User: The target is HesB, an Fe-S cluster assembly protein from a Pseudonocardiales bacterium, and the binder is a nanobody.

Target sequence: MLTVTEAAARAINSLVTKNQMPEGAGLRIAPQSHTTRSEGLGLSIAAHPADDDTVLETHDGAKVFLASNVVYDLHEQQLDVEPLGEEEVRFFVDRRPKD

Starting nanobody: DVQLVESGGGLVQAGGSLRLSCAASGFTFSSYAMYWGRQAPGKGREWVSGISSGGSYTAYASSVKGRFTISRDNAKNTLYLQMNNLKPEDTALYYCVKDLVPGLFVDNPDPDAGYWGQGTQVTVSS

What is the site like?

Reply: The target offers hydrophobic side chains, including Leu15, Leu43, Leu84 and Phe91, alongside polar Asn19 and charged Glu88 and Arg90. The nanobody meets them with CDR2 and CDR3. Numbering is sequential along each chain, without an antibody scheme. None of these binders has been made or assayed; structures and outcomes alike are computed.

User: Does Ser53Pro + Leu100Lys leave the binder's affinity intact?

Reply: No, predicted affinity drops sharply. In the starting binder, CDR2's Ser53 hydrogen-bonds to target Glu88 through backbone and side chain, while CDR3's Leu100 grazes target Ile45. The candidate has no reliable modelled placement. Proline cannot donate serine's hydrogen bonds, but either mutation could be responsible.

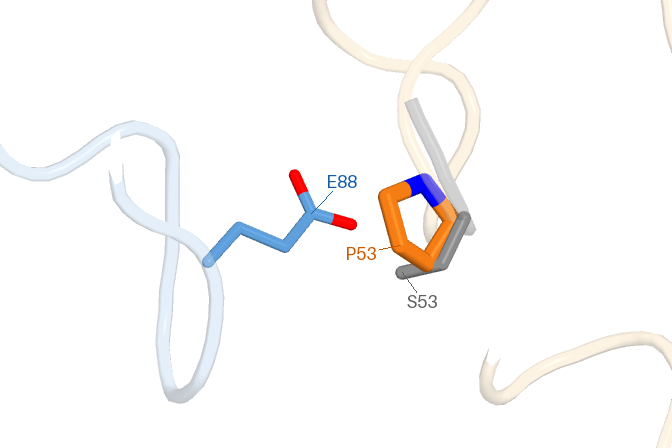
Ser53Pro beside target Glu88, with the old side chain gray, the new one orange and the target blue. Throughout, dashed lines are the polar contacts of just the one model drawn; the text counts only contacts that most of the models share.

User: Is the effect of Leu100Asn + Pro102Ala positive, negative, or null?

Reply: Strongly positive, as predicted, so this candidate becomes the incumbent. Binder position 100 gives up its faint contact with target Ile45. Where Pro102 rests against target Asn19, Ala102 makes a backbone hydrogen bond to it, plausibly because replacing proline frees an amide NH. Some other contacts disappear, including binder Asn108's backbone bond with target Leu43. Neither mutation can take sole credit.

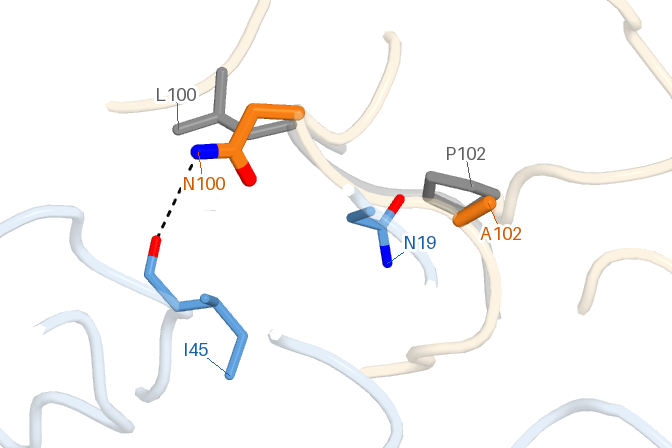
Pro102Ala and Leu100Asn with target Asn19 and Ile45.

User: Describe the predicted binding consequence of Ser52Thr + Asn100Tyr.

Reply: None. In CDR2, Thr52 presses against target Leu84 and Glu88, which serine only brushes, while binder Tyr57 stops packing against target Arg90. Tyr100, like asparagine, finds no lasting partner. The incumbent stays.

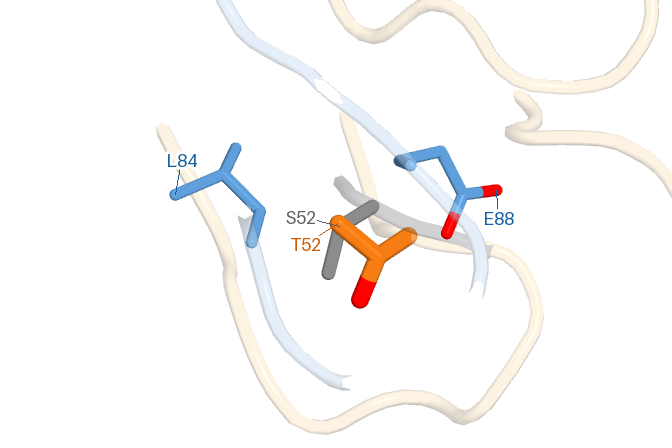
Ser52Thr with target Leu84 and Glu88.

User: Does Ser53Phe leave affinity intact?

Reply: No, computed affinity drops. Phenylalanine keeps the backbone bond to target Glu88 and lies against Glu87 and Glu88, but the hydroxyl's hydrogen bond is gone. A nonpolar ring probably suits this acidic patch poorly, and new contacts elsewhere do not rescue it.

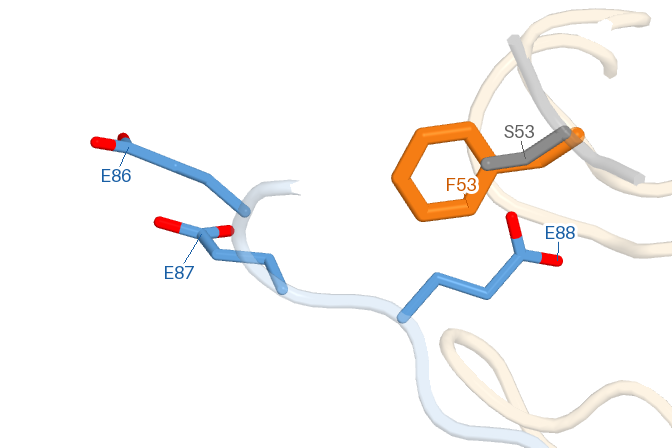
Ser53Phe with target Glu86, Glu87 and Glu88.

User: Is Leu104Ile + Val106Ser positive, negative, or null for affinity?

Reply: Null in the prediction, so neither is kept. In CDR3, isoleucine preserves leucine's hydrophobic contact with target Leu15 and Phe91. Ser106 only skims target Leu43, where valine sits snugly, and binder Asn108 gains a hydrogen bond to the backbone of target Leu41.

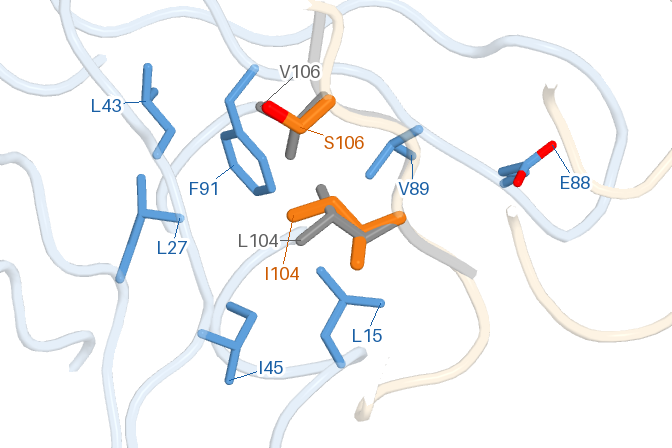
Leu104Ile and Val106Ser with target residues including Leu15, Leu43 and Phe91.

User: What is the expected consequence of Leu104Ile + Pro109Ser?

Reply: None. Ile104 again meets target Leu15 and Phe91, now with Ile45 too. Further along CDR3, serine retains proline's backbone hydrogen bond to target Gln32, suggesting that the ring is dispensable. The incumbent holds.

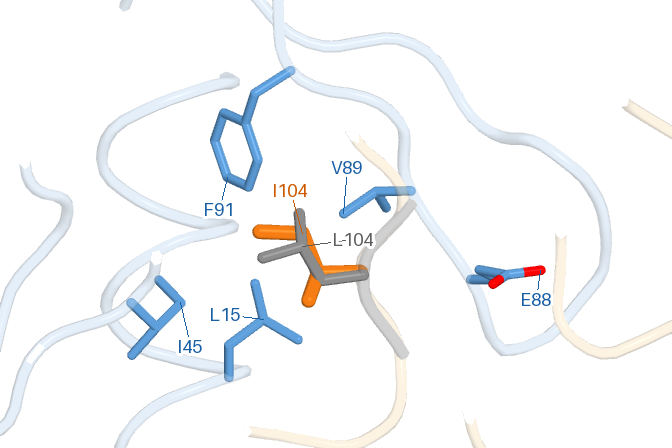
Leu104Ile with target residues including Leu15, Ile45 and Phe91.

User: Does affinity survive Val106Ala?

Reply: Yes, predicted affinity is about the same, and the incumbent keeps valine. The shorter alanine hardly reaches target Leu43, so valine's packing there appears to contribute little.

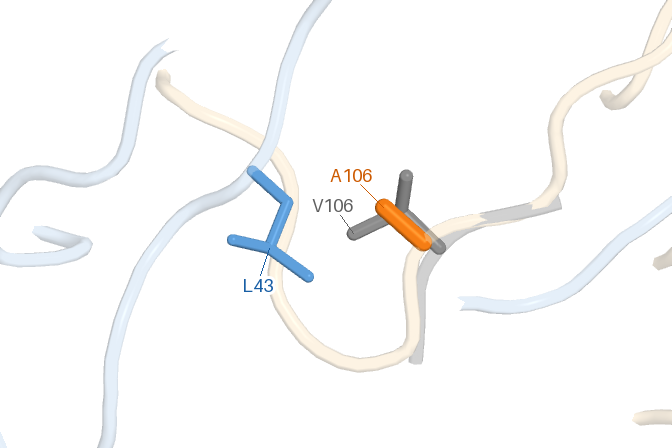
Val106Ala with target Leu43.

User: Is the effect of Gly103Pro positive, negative, or null?

Reply: Negative, by a large predicted margin. This CDR3 position keeps its backbone-to-backbone hydrogen bond with target Val89, and proline adds packing against target Glu87 and Glu88. Those contacts do not explain the loss; proline's ring may strain the loop.

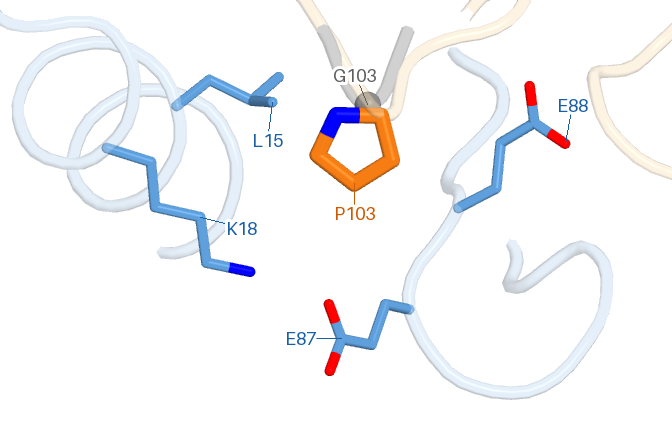
Gly103Pro with target Leu15, Lys18, Glu87 and Glu88.

User: Give a verdict on the modelled consequence of Ser52Met.

Reply: Decline. Methionine turns serine's glancing contact with target Leu84 and Glu88 into packing, and binder Tyr57 no longer leans on target Arg90. The neutral threonine candidate shows the same changes, so they cannot settle the cause. The longer side chain may be harder to accommodate.

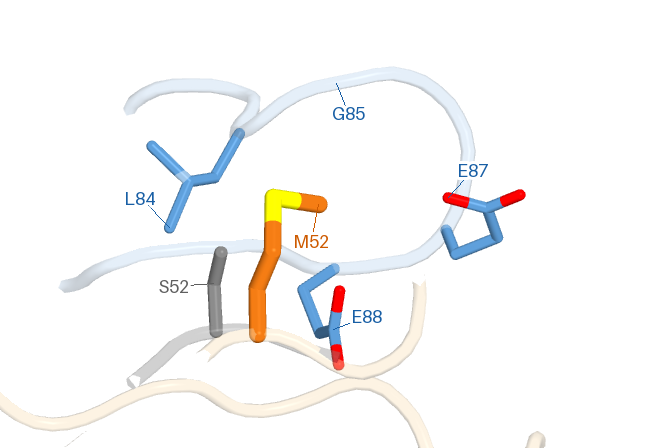
Ser52Met with target Leu84, Gly85, Glu87 and Glu88.

User: Does Asn108Gln leave affinity intact?

Reply: Yes, expected affinity is essentially unchanged. This CDR3 residue still lies against target Gln32, but trades its backbone bond there for bonds to the backbones of target Leu41 and Leu43. The exchange seems roughly even and is not carried forward.

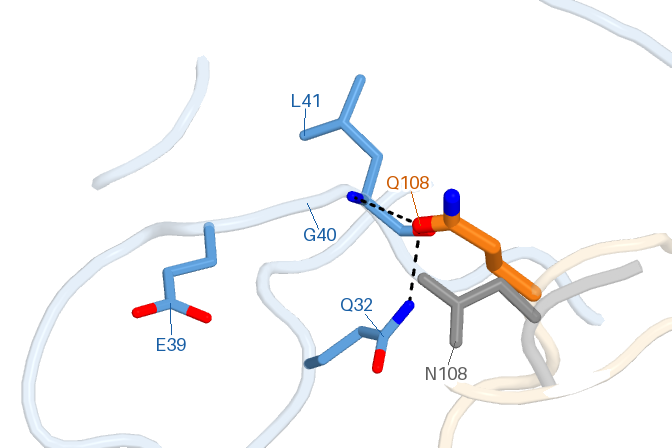
Asn108Gln with target Gln32, Glu39, Gly40 and Leu41.

User: Is Phe105Tyr + Asn108Val positive, negative, or null?

Reply: Negative for predicted affinity. In CDR3, Tyr105 keeps phenylalanine's contacts with target Leu84, Glu88 and Val89 and adds Arg90. Val108 stays against target Gln32 but loses the backbone hydrogen bond. Neutral candidates lose that bond too, so the cost may instead lie in tyrosine's hydroxyl or valine's branching.

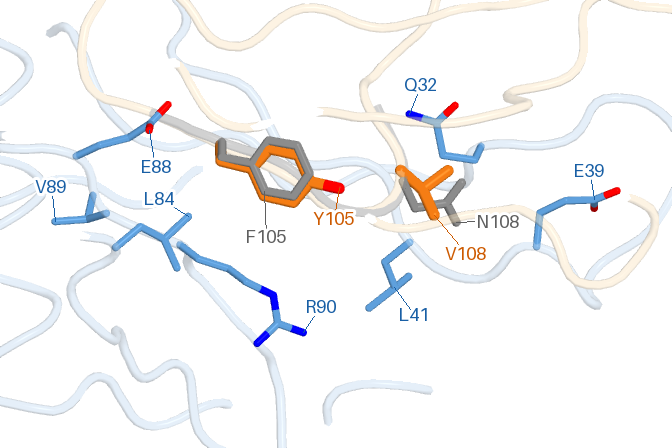
Phe105Tyr and Asn108Val with target residues including Gln32, Leu84 and Arg90.

User: Sum up the computed binding consequence of Ala102Val.

Reply: None. Valine makes the same backbone hydrogen bond to target Asn19, consistent with the backbone mattering more here than side-chain size. Alanine stays.

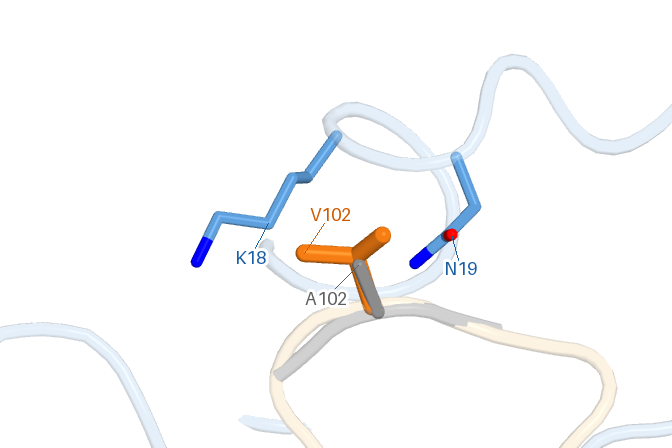
Ala102Val with target Lys18 and Asn19.

User: Does Ser53Met + Asp107Leu preserve affinity?

Reply: No, predicted affinity falls steeply. The incumbent's Ser53 hydrogen-bonds to target Glu88, and its CDR3 Asp107 forms a salt bridge with target Arg90. The candidate cannot be placed with confidence. Both replacements are nonpolar and plausibly forfeit these polar pairings, though their separate costs are unknown.

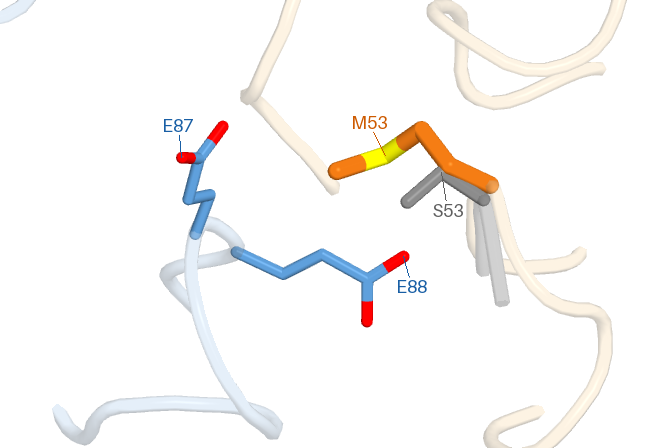
Ser53Met with target Glu87 and Glu88.

User: Is the effect of Ser52Arg + Phe105Asn positive, negative, or null?

Reply: Strongly negative in the prediction, with no trustworthy bound arrangement. The incumbent's Phe105 covers target Leu84 and Glu88, which its Ser52 lightly touches. Asparagine removes that aromatic surface and arginine may crowd the same spot; either could account for the result.

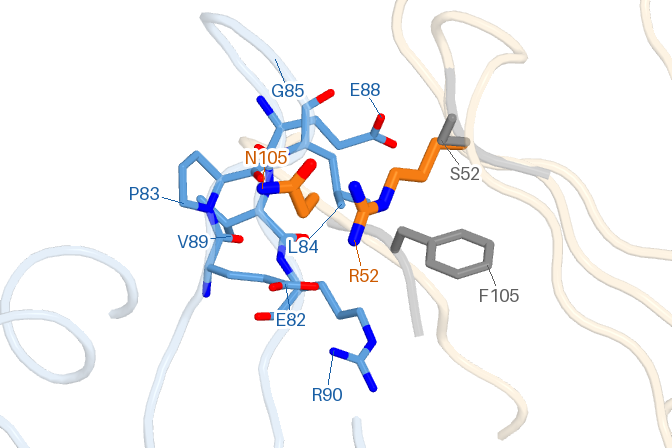
Phe105Asn and Ser52Arg laid onto the incumbent's pose, with target residues including Leu84, Glu88 and Arg90.

User: What verdict describes the predicted consequence of Asp99Pro?

Reply: Improvement. This candidate becomes the incumbent. Neither aspartate nor proline at this binder CDR3 position touches the target consistently, so contacts offer no explanation. Proline might steady the loop in a useful shape, or removing the charge might help.

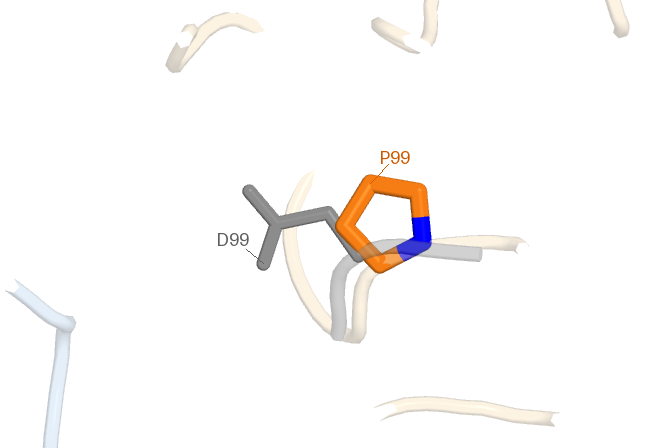
Asp99Pro, with no target residue near enough to draw.

User: Does Gly103Leu + Pro111Asn leave affinity intact?

Reply: Yes, modelled affinity is about level, and the incumbent stands. Leu103 keeps the backbone bond with target Val89 and adds contact with Glu87 and Glu88. In CDR3, Asn111 swaps proline's packing against target Thr36 for a faint touch on His34. Position 103 thus seems able to hold a side chain, which points to backbone restriction as proline's problem there.

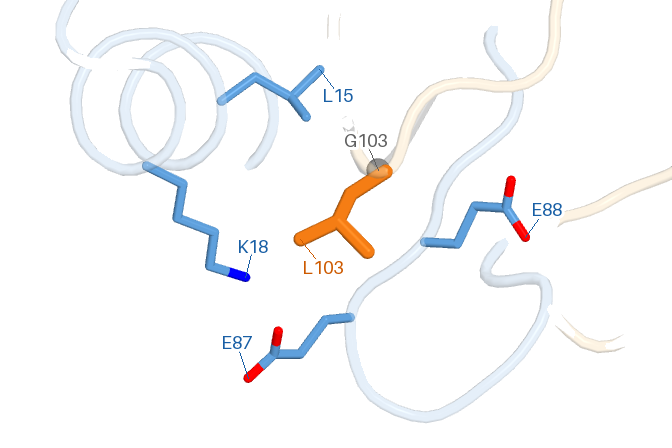
Gly103Leu with target Leu15, Lys18, Glu87 and Glu88.

User: Which design is best overall?

Reply: The one carrying Asp99Pro + Leu100Asn + Pro102Ala. It is predicted to bind far better than the start, with a confidently modelled interface.

Final sequence: DVQLVESGGGLVQAGGSLRLSCAASGFTFSSYAMYWGRQAPGKGREWVSGISSGGSYTAYASSVKGRFTISRDNAKNTLYLQMNNLKPEDTALYYCVKPNVAGLFVDNPDPDAGYWGQGTQVTVSS

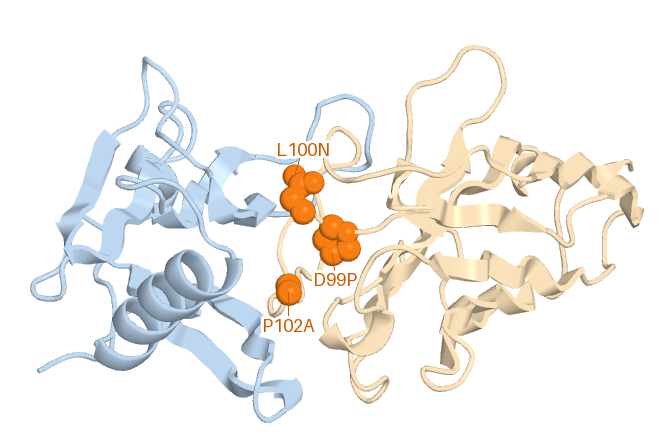
The final complex, with the target pale blue, the binder pale orange and the side chains that differ from the start as orange spheres.

User: What does this target want from a binder?

Reply: The predictions favor polar partners for its charged residues: binder Ser53 for target Glu88, and binder Tyr57 and Asp107 for target Arg90, although neither of the latter is mutated alone. Hydrophobic contact comes from binder leucine or isoleucine at 104 against target Leu15 and Phe91, and binder Phe105 against target Leu84.

They also favor a CDR3 backbone available for hydrogen bonding, with binder positions 103 and 105 pairing with target Val89, and alanine or valine at 102 bonding to target Asn19. Proline is favored at binder position 99, while 106 tolerates a smaller side chain and 108 accepts glutamine.

In the binder, they argue against proline at 103, phenylalanine at 53 and methionine at 52. Paired mutations also suggest caution about replacing Phe105 or Asp107. Added packing alone is no sign of stronger predicted binding.